A nanobody against an RNase H domain protein

An aspartate stands on a helix of this target, an RNase H type-1 domain-containing protein from Lactobacillaceae, offering a negative charge amid leucine, isoleucine and tyrosine side chains. The binder is a nanobody. Every structure and effect described here comes from prediction, and none from a binding experiment.

Target sequence: MIRLYCDAARQQHSGVSTAGAIVIVNKQQQQFKTTLGPLPDNHAAEFTALLWILQQLSLQDAMLTIYVDSKIVADSLNKQYAKHYQAYVDDIWLILNQVKFVSIEWISEKENLGAHHLALQMLHQKNKS

Starting nanobody: QVQLVESGGGLVQAGGSLRLSCAASGSTSGLYRMGWYRQAPGKQRELVAVIFANGITRYADSVEGRSTISSDNAKNTVYLQLSSLKPEDTAVYYCNARLFFSLGDSSGQDYWGQGTQVTVSS

The predicted pose of the binder on its target:
């Protein structure tokens, strides 16, 4: 069972976005963070963060639970439909179709502080110059 | 700016094969997916095949078992091998590249080639 926590941070004036993720396998935690570049809104950043982290993992035949603190992201993925973000949903599901089992769960921001902090650390580093 | 250059289209008899290629150049550091779409006259553009940077591939049902998408070791060129071609495969085939983020030009996150005609005669 792989447990994945994912979040993004986005600077409103520039659109510069970053991602943070925590991946737990057999009670061992691995932390990820990256820049994502400029994105048009917070939802695009959150979808992009998830798309990025899923490509960092070995998911063939995996048992996967995904935790995100955006209800729109979670709902869109569970419905496999998003009026304004369908391209993200489609690409994420192309990747997820390789897994044995996936659950996508909406959680509170308080429950996602680790991923959020990683995204903010990366955003702070990006602005440092 | 990303530029996509397609090649390999043409006229082929039913049952034949073609190999399409697409080279991407320019600002490709955020590229996470390349693929092929096609559009027949009077129809909407439809997916044919995609390949992700991590090697995952996906095919439309209409070409599954008859097509193979691959990339070379340089990672900015993708190929579509089409076999057992049918007249229904006649279309303009477009290469697509998608990036994680917009480069700030009019293309957004998706870049498209000019298209290459594939015509399958019976």
């Amino acid at each position: 069972m792989i447990r994945l926590y994912c979040d993004a941070a986005r600077q409103q004036h520039s659109g510069v976005s970053t991602a943070g993720a925590i991946v737990i396998v057999n009670k061992q935690q691995q932390q990820f963070k990256t820049t994502l570049g400029p994105l048009p809104d917070n939802h695009a950043a959150e979808f992009t963060a998830l798309l990025w982290i899923l490509q960092q993992l070995s998911l063939q035949d995996a048992m996967l639970t995904i935790y995100v603190d955006s209800k729109i992201v979670a709902d869109s993925l569970n419905k496999q439909y998003a009026k304004h973000y369908q391209a993200y949903v489609d690409d994420i599901w192309l990747i997820l179709n390789q897994v044995k089992f996936v659950s996508i769960e909406w959680i509170s921001e308080k429950e996602n502080l680790g991923a959020h902090h990683l995204a903010l650390q990366m955003l702070h580093q990006k602005n440092k110059s | 700016q990303v530029q996509l250059v397609e090649s390999g289209g043409g006229l082929v008899q039913a049952g034949g094969s073609l190999r399409l290629s697409c080279a991407a150049s320019g600002s490709t550091s955020g590229l996470y997916r390349m693929g092929w779409y096609r559009q027949a006259p009077g129809k909407q553009r439809e997916l044919v095949a995609v390949i992700f940077a991590n090697g995952i591939t996906r095919y439309a049902d209409s070409v599954e078992g008859r097509s193979t998408i691959s990339s070379d070791n340089a990672k900015n060129t993708v190929y579509l091998q089409l076999s057992s071609l049918k007249p229904e495969d006649t279309a303009v085939y477009y290469c697509n590249a998608r990036l994680f983020f917009s480069l700030g030009d009019s293309s957004g996150q998706d870049y498209w080639g000019q298209g290459t005609q594939v015509t399958v005669s019976s």

Residues are numbered sequentially along each chain, not by an antibody scheme. The aspartate, target D91, initially forms salt bridges with binder R33 and R98 and a hydrogen bond with binder Y32. In the nanobody's binding loops, F52 of CDR2 covers target D91, L94 and I95, while F100 of CDR3 rests on target T48, L51 and W52. Each mutant is compared with the parent sequence, the best design up to that point.

Y32R+F100Y+S102P scores far below the parent sequence and is dropped. No reliable complex is predicted to replace the one in which binder Y32 and F100 share target L51. Added polarity beside that leucine may be costly, but so may a proline in CDR3.

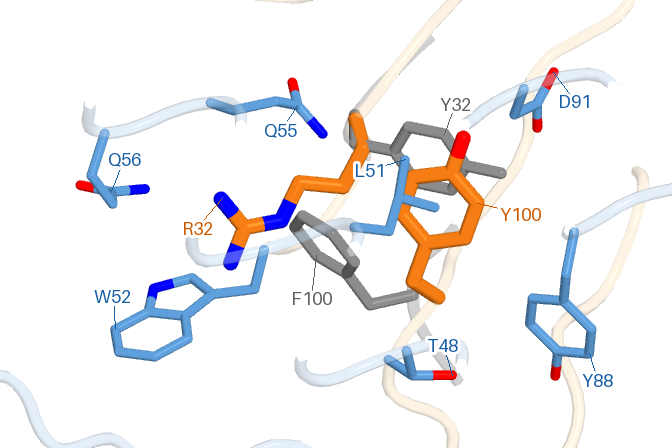
F100Y and Y32R are laid onto the parent pose near target L51, W52 and D91, with old side chains gray, new ones orange and target residues blue. In every panel, a dashed line is a polar contact in that particular model; the description keeps to bonds found in a majority of the models.

With Y32K alone, computed binding goes down sharply, and the parent sequence stays. The tyrosine in CDR1 lies against target L51 and bonds to D91, whereas the lysine mutant finds no convincing placement. A nearby acid does not guarantee a welcome for a cation: D91 already has arginine partners, and the leucine probably prefers an uncharged neighbor.

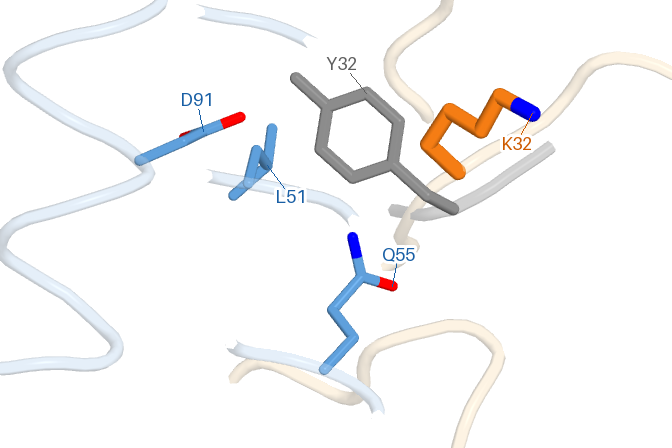
Y32K is shown with target L51, Q55 and D91.

Y32V+N54L+L103E is strongly favored by the calculation and becomes the parent sequence. Binder V32 gives up the hydrogen bond and only grazes target L51 and D91. L54 keeps the contact with target Q55 and adds a backbone hydrogen bond to it, while position 103 still has no steady partner. The nanobody also shifts: its I56 meets target Q55, its R58 reaches target Q98 and bonds to the backbone of L94, and its F100 moves to target A87 and Y88. Closer seating of CDR2 may explain the gain, though no single substitution can claim it.

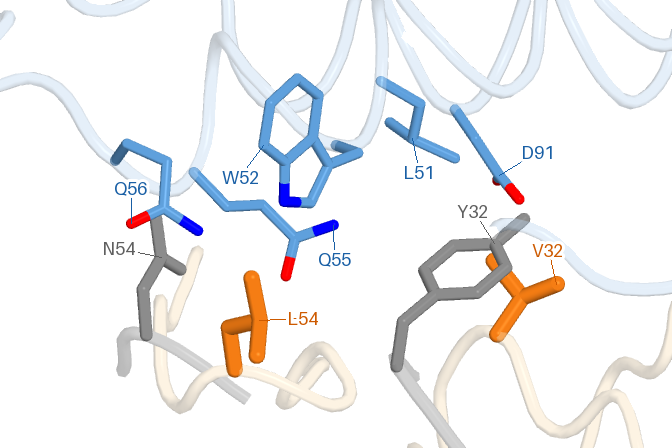
Y32V and N54L are shown with target L51, Q55 and D91.

L54N+F100L+S106L makes the modelled interaction much weaker and is set aside. The original residues touch target Q55, the A87 and Y88 pair, and Y85, respectively. Without a dependable structure for the mutant, the damage cannot be traced to any one site.

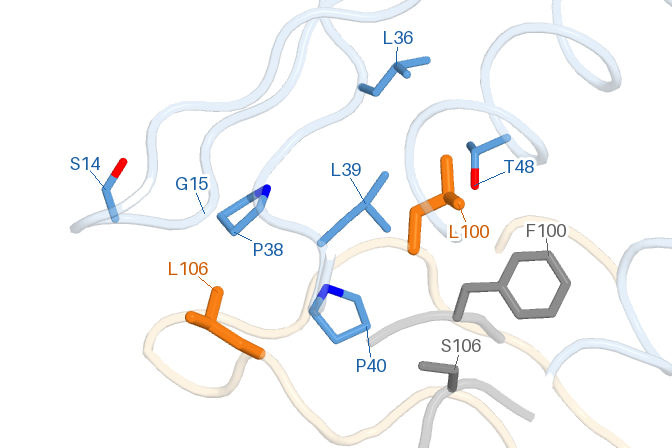
F100L and S106L are shown with target P38, L39, P40 and T48.

F52K+R98H+F100V is expected to hurt badly and is not kept. In the parent sequence, binder F52 spans target Q55, D91, L94 and I95, R98 pairs with target D91, and F100 covers target A87 and Y88. The mutant has no settled position, plausibly because it removes aromatic surface and trades arginine for a mostly neutral histidine.

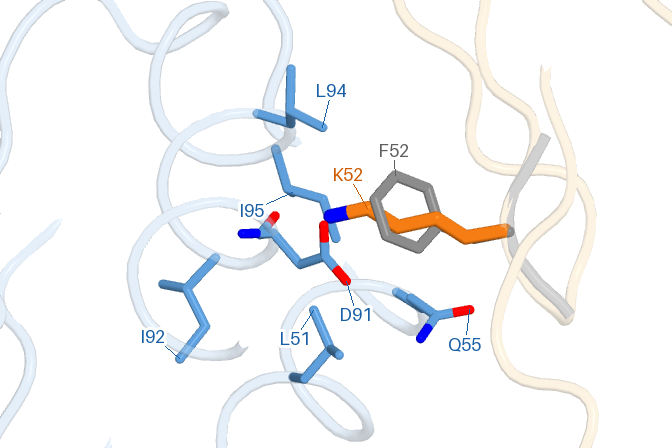
F52K is laid onto the parent pose near target Q55, D91, L94 and I95.

For F52L+R58K, computed binding falls steeply, leaving the parent sequence in place. Both substitutions preserve chemical class, yet no trustworthy complex emerges. Leucine may not replace the broad face of the ring, and lysine lacks the flat guanidinium group that may suit binder R58 to target L94 and Q98.

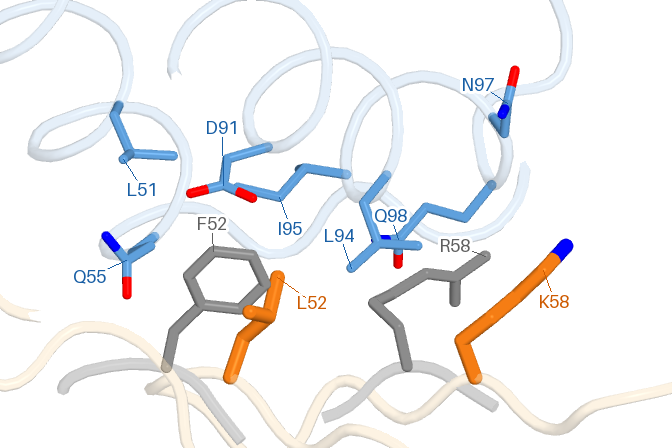
F52L and R58K are shown with target D91, L94, I95 and Q98.

F52I+F100L+S106F is heavily disfavored by the calculation and is discarded. It alters the ring over target L94 and I95 together with the CDR3 contacts to target Y85, A87 and Y88, and the new arrangement is uncertain. Loss of binder F52 is again a suspect.

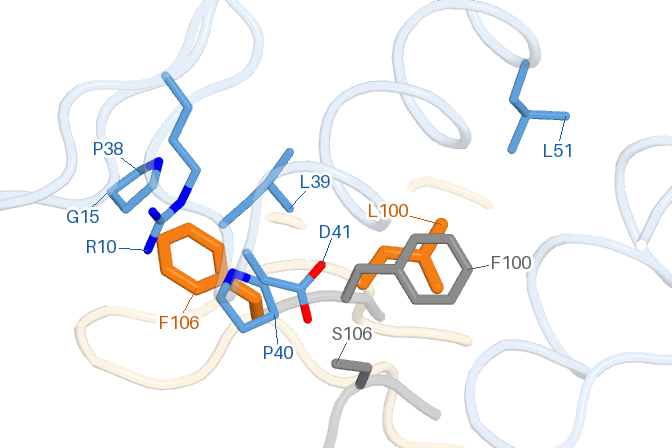
F100L and S106F are laid onto the parent pose near target P38, L39 and P40.

F100L+D105P+S106P scores above the parent sequence and replaces it. Binder L100 lies against target L39 and Y88, where phenylalanine met A87 and Y88. Position 105, previously unengaged, brushes target P40, and P106 retains target Y85 while adding a backbone hydrogen bond to Y88. Binder S107 also bonds to the backbone of target H84, and framework L47 reaches target L94. Proline restricts the backbone, so the pair may hold CDR3 in a suitable shape.

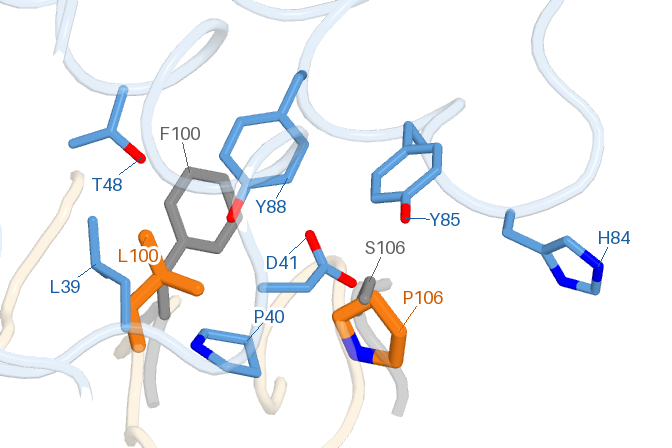
S106P and F100L are shown with target L39, Y85 and Y88.

Under P106S, the modelled interaction gets much weaker, so the proline is retained. Serine loses the packing on target Y85 and the bond to Y88, merely skimming H84. Binder L47, L100 and S102 lose contacts too, suggesting that in this sequence the proline positions more than its own side chain.

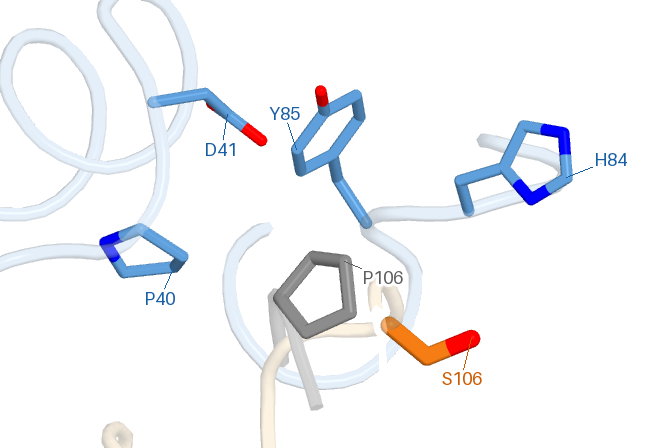
P106S is shown with target H84 and Y85.

G108L is expected to help and is carried forward. Glycine makes no lasting contact, whereas leucine settles onto target A87 and Y88. Binder L100 gains target T48, although the backbone bond from P106 and some packing by binder R98 and S102 drop away. Covering the alanine and the tyrosine ring with a nonpolar side chain apparently outweighs those losses.

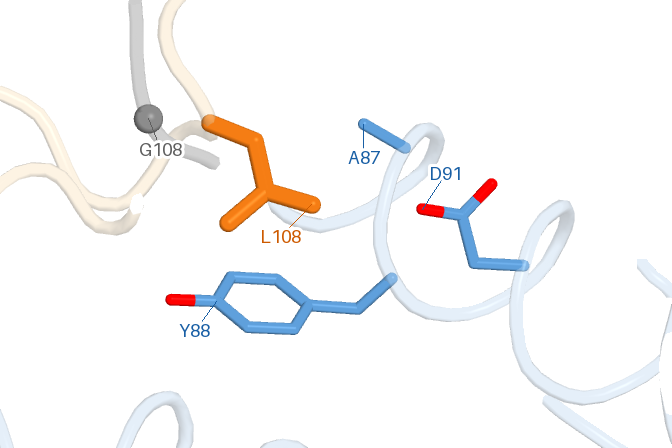
G108L is shown with target A87, Y88 and D91.

With F101T+S107G, computed binding goes up, giving a new parent sequence. Before and after, these positions make only glancing contact, around target P40 and Y88. Binder P105 gains target Y85, and binder R33 loses its packing against D91 but keeps the salt bridge. These small changes do not clearly explain the result.

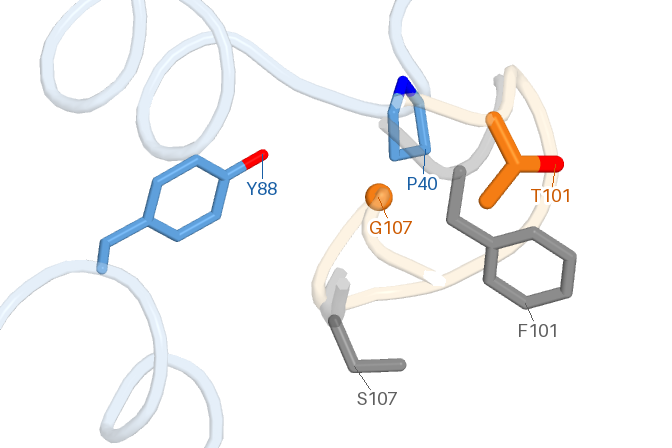
F101T and S107G are shown with target P40 and Y88.

V32Y+P105L+P106W scores below the parent sequence, which stands. Tyrosine recovers its hydrogen bond to target D91, and tryptophan adds target H84 to the proline's contacts with Y85 and Y88, including the backbone bond that the parent has regained. However, binder L105 leaves target Y85, F52 leaves target L94, and L54 loses its bond to target Q55. Local gains seem to come at the expense of CDR2.

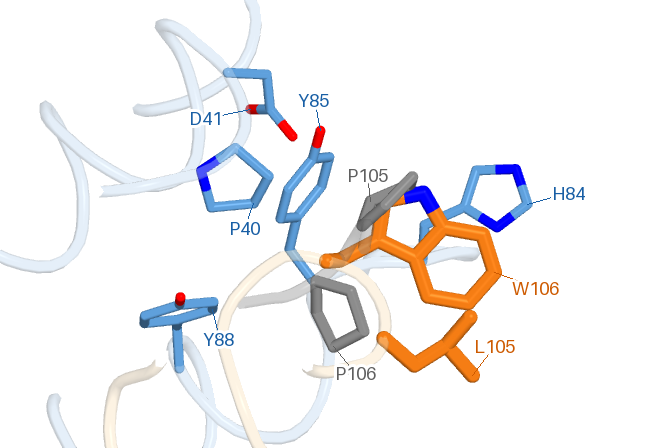
P106W and P105L are shown with target H84, Y85 and Y88.

L54A+P105Y+P106S leaves computed binding about level and is not adopted. Alanine preserves both the packing and the backbone bond at target Q55, so leucine's bulk appears dispensable. Binder Y105 trades target Y85 for packing and a hydrogen bond at H84, while S106 keeps target Y85 but loses the bond to Y88. The tyrosine, or the loop changes adopted in the meantime, may offset a serine that was costly earlier.

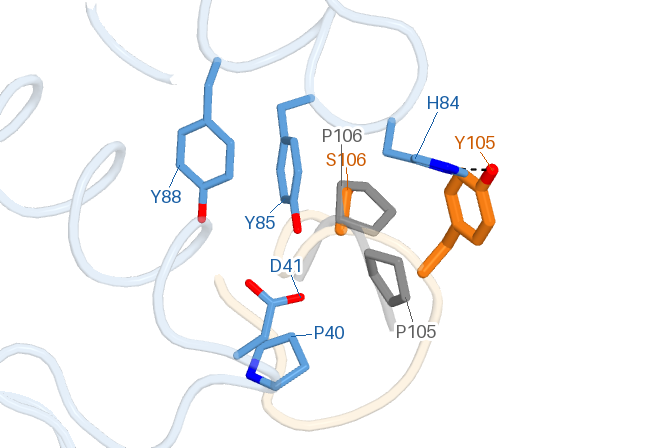
P106S and P105Y are shown with target H84, Y85 and Y88.

S102Y+P106Y+G107F is strongly disfavored by the calculation and is left behind. Position 102 stays on target P38, Y106 adds a hydrogen bond and packing at target H84, and F107 spreads over target P38, L39 and P40. Meanwhile binder L100 loses target T48, and P105 loses target Y85. The rings may crowd the loop out of place, though the contacts alone do not account for so large a drop.

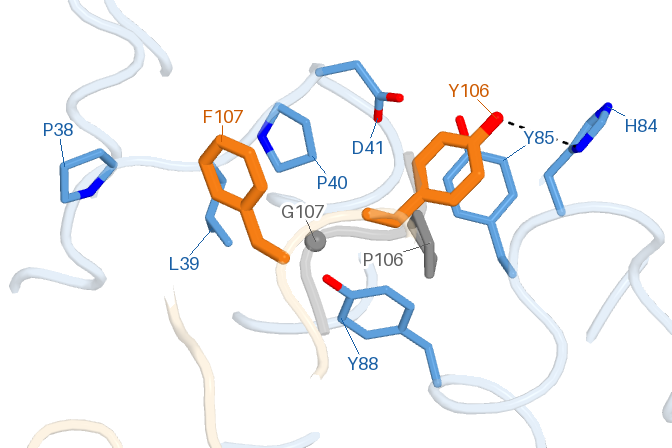
P106Y and G107F are shown with target P38, L39, P40, H84 and Y85.

With F52R+T101W, the modelled interaction gets far weaker, and the parent sequence is kept. Binder T101 only skims target P38 to P40, whereas F52 is closely packed, and the mutant cannot be placed with confidence. A charge over target L94 and I95 is a likely cause, but the bulky tryptophan could contribute.

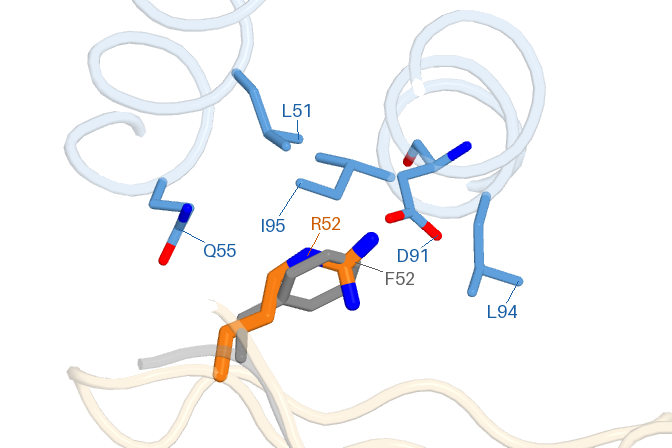
F52R is laid onto the parent pose near target Q55, D91, L94 and I95.

The best design overall is Y32V+N54L+F100L+F101T+L103E+D105P+S106P+S107G+G108L. It scores far above the starting nanobody, and its interface is predicted with confidence.

Final nanobody: QVQLVESGGGLVQAGGSLRLSCAASGSTSGLVRMGWYRQAPGKQRELVAVIFALGITRYADSVEGRSTISSDNAKNTVYLQLSSLKPEDTAVYYCNARLLTSEGPPGLQDYWGQGTQVTVSS

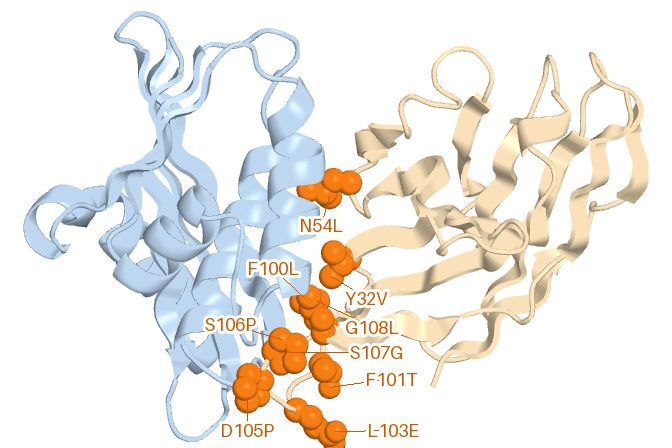
The final complex shows the target in pale blue, the binder in pale orange and the substituted side chains as orange spheres.

The predictions favor a binder that meets target D91 with arginines at 33 and 98 and covers the nonpolar surface around it. In CDR2, they favor phenylalanine at 52 over target L94 and I95, arginine at 58 beside target L94 and Q98, and leucine or alanine at 54 with its backbone bonded to target Q55. Every mutant lacking F52 fares much worse, although none changes it alone. In CDR3, leucine at 100 lies on target L39 and T48, and prolines at 105 and 106 on target Y85. Single substitutions support both leucine at 108, on target A87 and Y88, and proline at 106, whose value seems to depend on its neighbors. The predictions discourage a positive charge at 32, replacement of the ring at 52, and the addition of several aromatic residues to CDR3 at once, even when they make new contacts.